Mutations in a 66-residue minibinder against a Bet v I/Major latex protein domain

The target was a Bet v I/Major latex protein domain-containing protein from Mesangiospermae.

Target sequence: MKEAKTQVTADVGIDSLWKCLSKDLHSILPQVLPNLVQNGEVIEGDGGLGSVILFNFGPDVPNLKYQKEKIVELDESSHRIGLQVIEGGHLDLGFTFYKTSFQLTAISEKQTLVDVVYECETEQTVLPSKTTAGAVACIKGLENYLLSTDAI

Starting binder sequence: SRARRRARNLLLLTLYILGILIVTTKDPKVKRKYKKLKERGLRLFDKGEYNEKIAVEVADELDRKD

A model of the two together, with the target as the first chain:
């Protein structure tokens, strides 16, 4: 088991960011990162714990078509979500396990700390610790979305 | 072979990470560097010439930013 960690500060309130991340991620990512995510859809479940989200990759992700992620952790009261790749994507890149977890903590009314942890199983040694760039891109995309639509 | 499969998977992972870095990098000099690395990686992949050199270059560049 290999692990990579990073922190991202977002200049948005925790409730708004949490909603985007836990409920609307699949619909927002294609809007803010269209070169990486062409579209997203909840294909199994109601969007809660155990639901499966399909992400179809955009043109800047070569030789990968899609990734299915299952919500394997979801705690609304603590603002924690865990997403495990169950098909395609990283599993086609030599990973036998790949999971991303997000823990949000309010810094202030309009500022949120996001702790991101990647957990994986792979034979690769050079790059696995560098996979945090995707989560950073995700959180900054959600921040941009909220700031562009937020008058407060 | 397993060695070849591992090398192919590493190159594909490298190309995936480069795609993210190109979209998210603001500094145009660094963005161009990632684009050139991706172009090199794609050519190697199309030729079936899987080696770790590009992955190491990407890792080194990311270490400078950490």
């Amino acid at each position: 088991m290999k692990e990579a960690k990073t922190q991202v500060t977002a200049d948005v309130g925790i409730d708004s960011l949490w909603k985007c991340l836990s409920k609307d991620l699949h619909s927002i990512l294609p809007q803010v990162l269209p070169n990486l995510v062409q579209n997203g859809e909840v294909i199994e479940g109601d969007g809660g714990l155990g639901s499966v989200i399909l992400f179809n990759f955009g043109p800047d992700v070569p030789n990968l078509k899609y990734q299915k992620e299952k919500i394997v952790e979801l705690d609304e009261s603590s603002h924690r979500i865990g997403l495990q790749v169950i098909e395609g994507g990283h599993l086609d890149l030599g990973f036998t396990f790949y999971k991303t977890s997000f823990q949000l903590t309010a810094i202030s009314e309009k500022q949120t700390l996001v702790d991101v942890v990647y957990e994986c199983e792979t034979e690769q040694t050079v790059l696995p610790s560098k996979t945090t760039a995707g989560a950073v891109a995700c959180i900054k995309g959600l921040e941009n979305y909220l700031l562009s639509t937020d008058a407060i | 072979s397993r060695a070849r499969r591992r090398a192919r998977n590493l190159l594909l992972l490298t190309l995936y990470i480069l795609g993210i870095l190109i979209v998210t990098t603001k500094d145009p000099k660094v963005k161009r560097k990632y684009k050139k690395l991706k172009e090199r990686g794609l050519r190697l992949f199309d030729k079936g010439e899987y080696n770790e050199k590009i992955a190491v270059e990407v890792a080194d560049e990311l270490d400078r930013k950490d």

All structures and binding outcomes here were predicted by a model, and none was measured experimentally.

The first candidate, K38L, was predicted to bind far more weakly than the starting design, which remained the running best. Lys38, in the binder's second helix, had hydrogen-bonded to the backbone of target Asp60 and rested against target Pro62. A leucine side chain cannot donate that bond, a plausible cause of the loss, although the variant could not be placed reliably on the target.

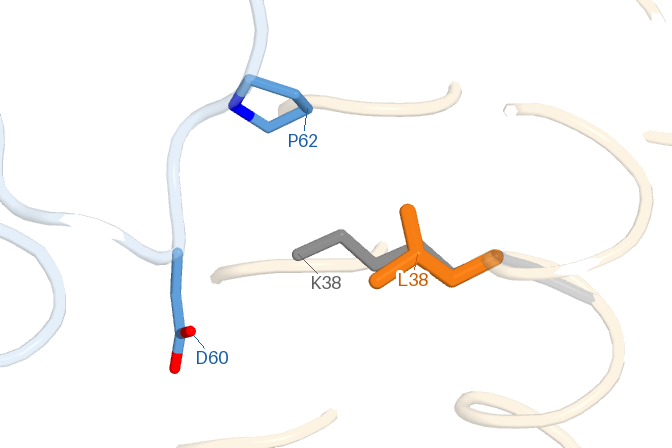
K38L overlaid on the earlier pose, with the old side chain gray, the new one orange, and target Asp60 and Pro62 blue. Dashes in these pictures mark polar contacts in a single prediction; the description keeps to bonds found in a majority of the models.

With V23A, the binder ended up binding better in the model, and the mutation was carried forward. Position 23, in the first helix, touched target Leu36 as either valine or alanine. Elsewhere, binder Ile17 reached target Lys130, while binder Arg6 exchanged its salt bridge with target Glu123 for a hydrogen bond to that residue's backbone. The smaller side chain may have let the helix settle more comfortably.

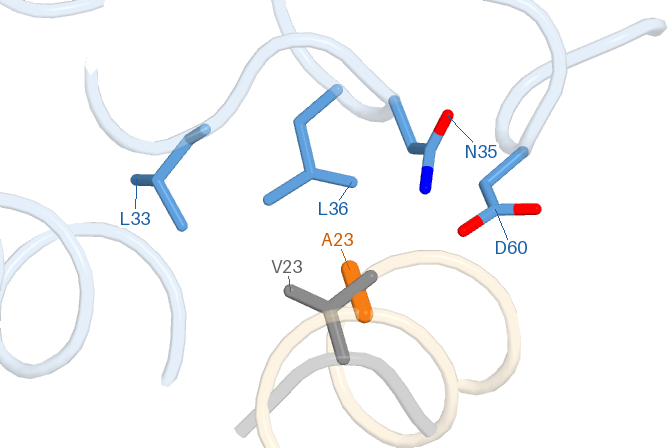
V23A beside target Leu33, Asn35, Leu36 and Asp60.

T14M was predicted to leave complex formation essentially unaffected and was not retained. The longer side chain in the first helix met target Pro128, whereas threonine had met target Leu127. Binder Ile17 made the same switch and binder Leu13 also left Leu127, suggesting an even exchange of nonpolar contacts along this target loop.

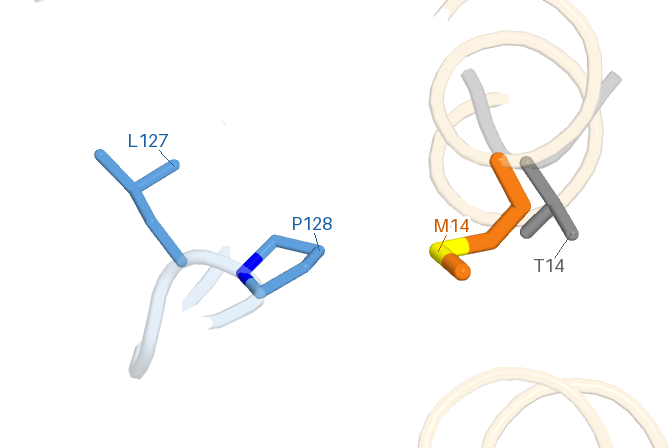
T14M with target Leu127 and Pro128.

Relative to the running best, A55E sharply lowered predicted affinity and was discarded. Ala55, in the binder's third helix, had lain against target Leu127, but glutamate found no lasting partner, and binder Leu13 and Thr14 lost Leu127 as well. A larger, charged side chain probably suited this hydrophobic cluster poorly.

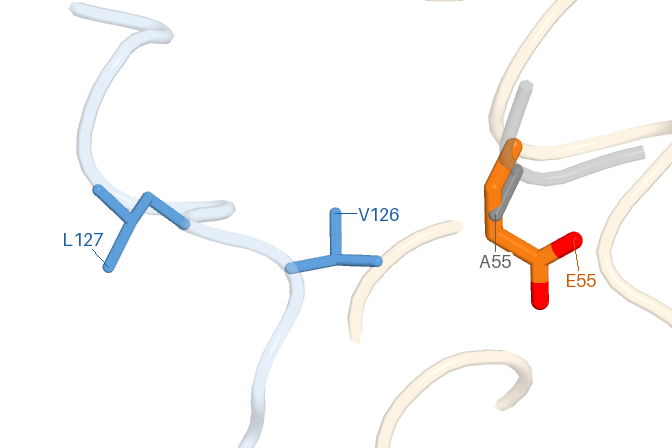
A55E near target Val126 and Leu127.

The L13V candidate and the running best were predicted to bind about equally, so leucine stayed. In the binder's first helix, Leu13 had contacted target Phe95 and Leu127, whereas valine contacted target Leu93, Phe95 and Pro128. This nonpolar patch apparently accepted either aliphatic side chain.

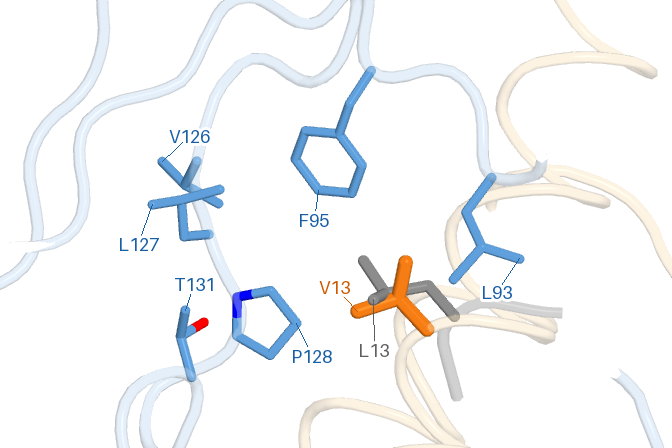
L13V among target Leu93, Phe95, Val126, Leu127, Pro128 and Thr131.

As for L42I, modelled binding ended up about as good as before, and the mutation was not kept. Both isomers only grazed target Pro62 from the binder's second helix, so moving the branch point presumably changed little at the interface.

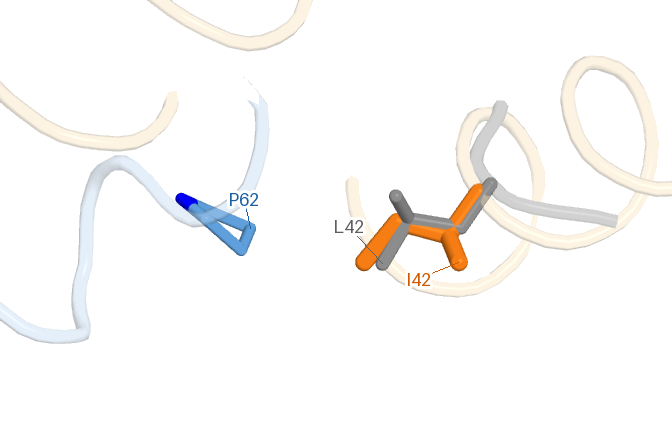
L42I next to target Pro62.

A55E+V56I was predicted to strongly disfavor complex formation, and the running best stood. In the binder's third helix, Glu55 gave up the alanine's contact with target Leu127 and only brushed target Lys130, while Ile56 lost the valine's faint contact with target Val126. Binder Arg6 also lost its hydrogen bonds to target Glu123 and Gln124. Since A55E had fared similarly alone, glutamate was the likely cause, and V56I did not rescue it.

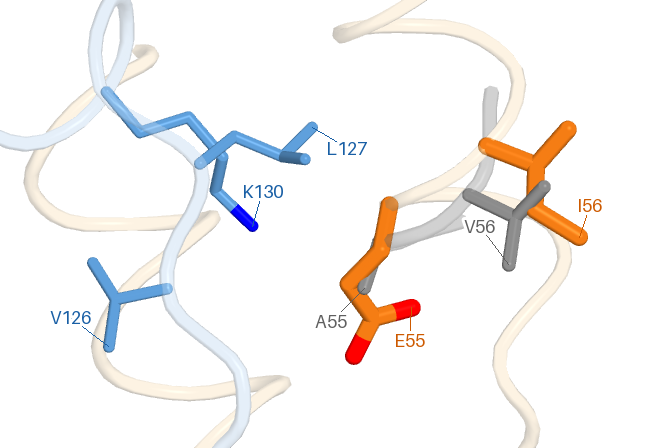
A55E+V56I with target Val126, Leu127 and Lys130.

Against the running best, K65I raised computed affinity and was carried forward alongside V23A. Lys65, in the binder's terminal loop, had made no persistent target contact, whereas Ile65 formed a backbone hydrogen bond to target Lys130. Binder Leu10 and Ile17 also gained contact with target Pro128. Because an isoleucine side chain cannot hydrogen-bond, the benefit may have come from removing a positive charge near Lys130 and letting the main chain approach.

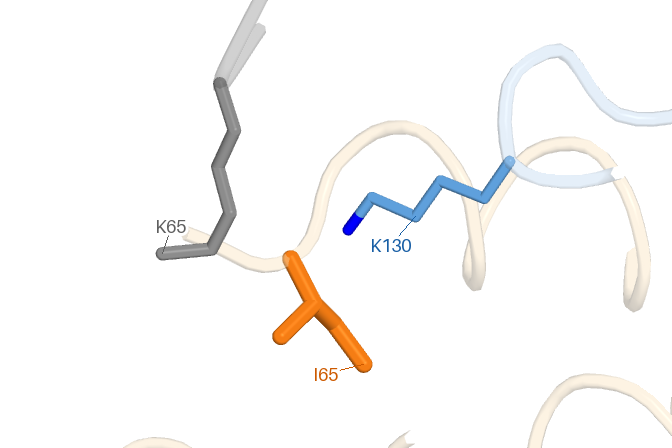
K65I near target Lys130, with the old binder overlaid on the new pose.

The F45S candidate roughly matched the running best in predicted binding and was not adopted. Phe45, in the binder's second helix, had leaned on target Asn63, which serine scarcely reached. Binder Arg8 meanwhile gained a hydrogen bond to the backbone of target Asp92. Either the ring contributed little or the new bond offset its loss.

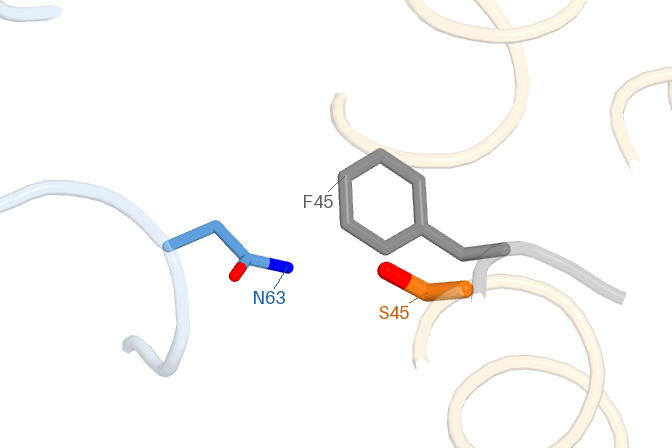
F45S beside target Asn63.

With L13V+T14W, the binder ended up binding worse in the model, and the pair was dropped. Binder Val13 kept the leucine's contacts with target Leu93 and Phe95 and added Pro128. Next to it, Thr14 had lightly touched Pro128, but tryptophan made no stable target contact, and binder Leu10 and Leu62 lost Pro128 too. L13V had been neutral on an earlier background, which pointed to the bulky tryptophan, although T14W was not tested alone.

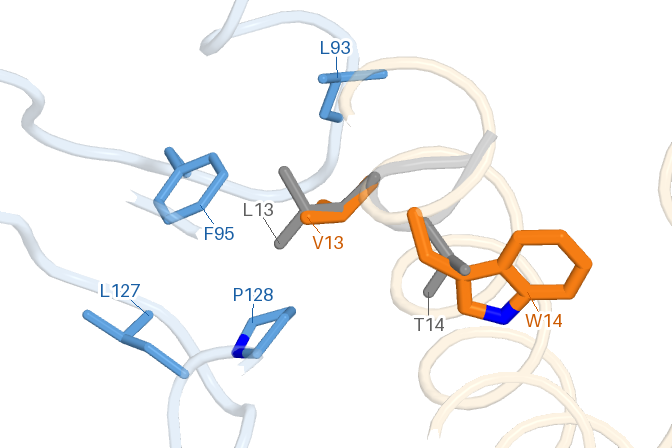
L13V+T14W with target Leu93, Phe95, Leu127 and Pro128.

Y34F was predicted to disfavor complex formation by a wide margin and was rejected. Tyr34, in the binder's second helix, had hydrogen-bonded to target Lys130, whereas phenylalanine, lacking the hydroxyl, had no consistent target partner. Binder Leu21 also lost Lys130, and binder Leu10 and Ile17 lost target Pro128. The hydroxyl may therefore have helped seat this target loop against the binder.

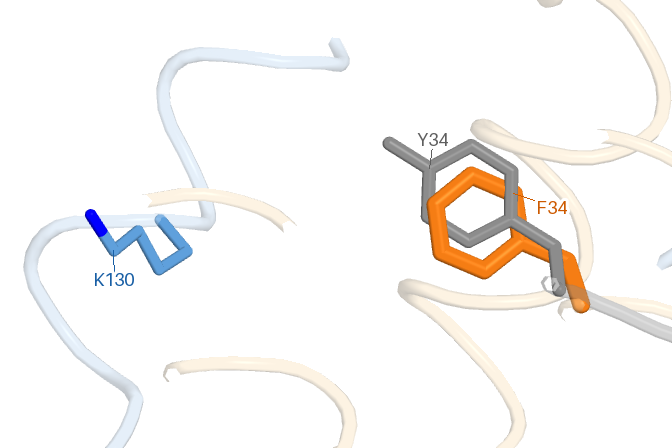
Y34F with target Lys130.

L15V+I65Q kept predicted affinity near that of the running best and was not retained. In the binder's first helix, Leu15 had contacted target Pro62, while valine only skimmed target Asn63. Binder Gln65 preserved the backbone hydrogen bond to target Lys130, consistent with an uncharged residue being enough there. The bond from binder Tyr34 to Lys130 disappeared without a net penalty, so its loss alone probably did not explain the Y34F result.

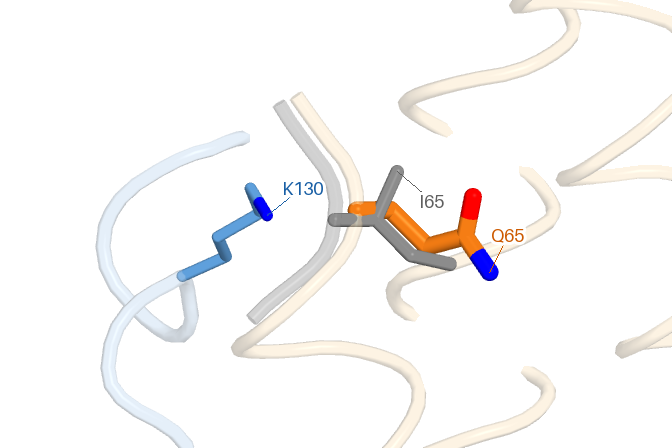
I65Q with target Lys130.

The G19S+F45L candidate was predicted to bind more tightly than the running best and replaced it. Gly19, in the binder's first helix, had made only marginal contact with target Leu36, whereas serine hydrogen-bonded to the backbone of target Asp60, also the partner of binder Lys38. Binder Leu45 retained just a trace of the phenylalanine's contact with target Asn63. The added hydrogen bond offered a plausible explanation, but neither mutation was tested alone, so the gain belonged to the pair.

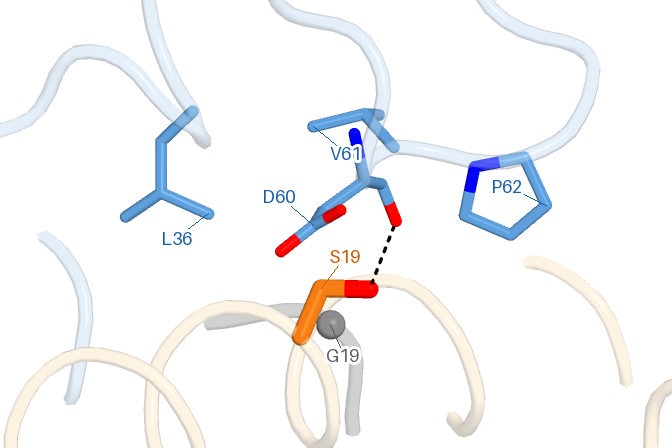
G19S among target Leu36, Asp60, Val61 and Pro62.

As for N9K+I20V, both in the first helix, the binder was expected to bind about as well as before, and neither was kept. Binder Lys9 maintained the asparagine's contact with target Leu93, reached target Gly94 and formed a salt bridge with target Glu123. Binder Val20 still met target Leu36 and Ala133 but, being shorter than isoleucine, lost Gly134. The effects may have cancelled, or both may have been small.

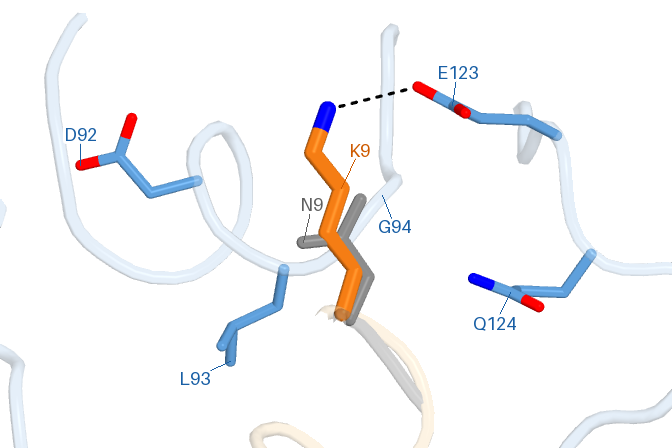
N9K with target Asp92, Leu93, Gly94, Glu123 and Gln124.

L10H left predicted complex formation largely unaffected and was not carried forward. Leu10, in the binder's first helix, had lain against target Pro128, whereas the more polar histidine lay against target Gln124. Binder Leu13 picked up Pro128, possibly compensating, while binder Arg6 lost its backbone hydrogen bond to Gln124.

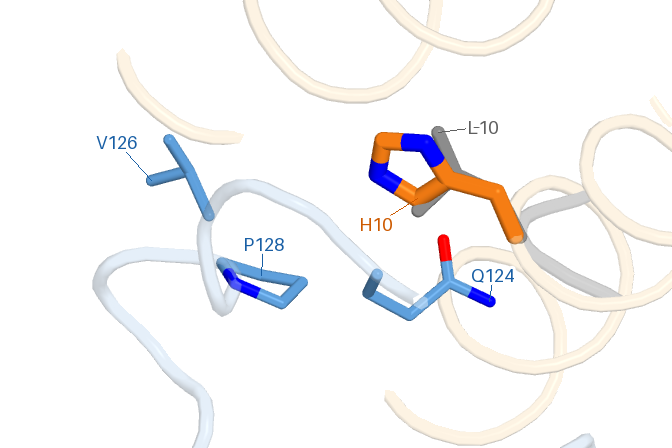
L10H near target Gln124, Val126 and Pro128.

With the running best as the baseline, D63W held computed affinity about level and was not adopted. Asp63, in the binder's third helix, had touched target Pro128 and Ser129 and hydrogen-bonded to both the backbone and side chain of the serine. Tryptophan still contacted Ser129 and made a backbone hydrogen bond to it. Binder Leu13 and Ala59 gained Pro128, which may have balanced the loss of the aspartate's bonds and of the bond from binder Tyr34 to target Lys130.

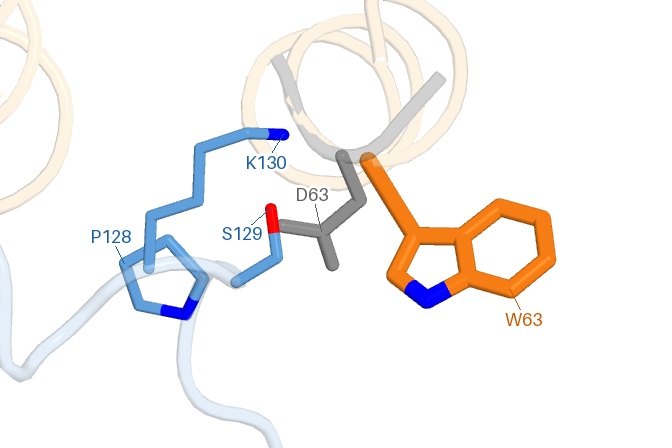
D63W beside target Pro128, Ser129 and Lys130.

The best design overall carried G19S+V23A+F45L+K65I. It was predicted to bind far better than the starting design, and its interface was modelled with confidence.

Final binder sequence: SRARRRARNLLLLTLYILSILIATTKDPKVKRKYKKLKERGLRLLDKGEYNEKIAVEVADELDRID

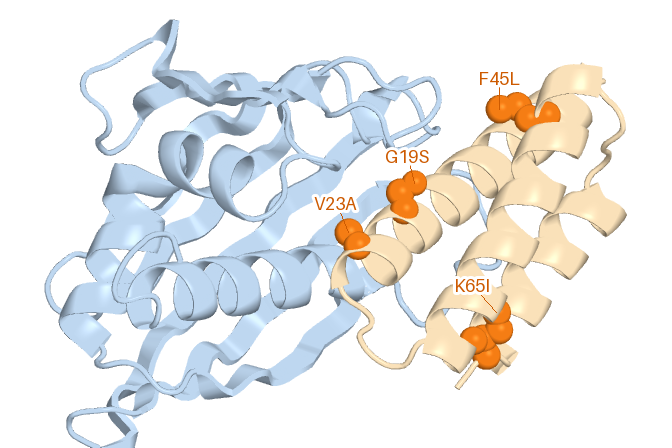
The final complex, with the target pale blue, the binder pale orange and the side chains that differ from the start as orange spheres.

Taken together, the predictions favored a binder whose first helix presented a largely nonpolar face. Binder Leu12 and Leu13 covered target Leu93, with Leu13 also reaching Phe95, and binder Tyr16 met target Phe57, Val61 and His90. Binder Ile17, Ile20, Leu21 and Thr24 lined the target stretch from Pro128 to Ala137. Several of these positions were never varied, so their importance was inferred from contacts alone. Beside target Leu36, a small alanine was preferred to valine at binder position 23.

Around this face, the predictions favored hydrogen bonds to two target loops. The backbone of target Asp60 accepted them from binder Lys38 and Ser19, the latter favored in combination with Leu45. Target Lys130 was best served by tyrosine at binder position 34 and an uncharged residue at position 65. Binder positions 10, 13, 42, 45 and 63 tolerated the single substitutions tried, and position 14 tolerated methionine. The changes to avoid were replacing Lys38 with a nonpolar leucine, removing the Tyr34 hydroxyl, putting glutamate in place of the small Ala55 and, less certainly, placing a bulky tryptophan at position 14.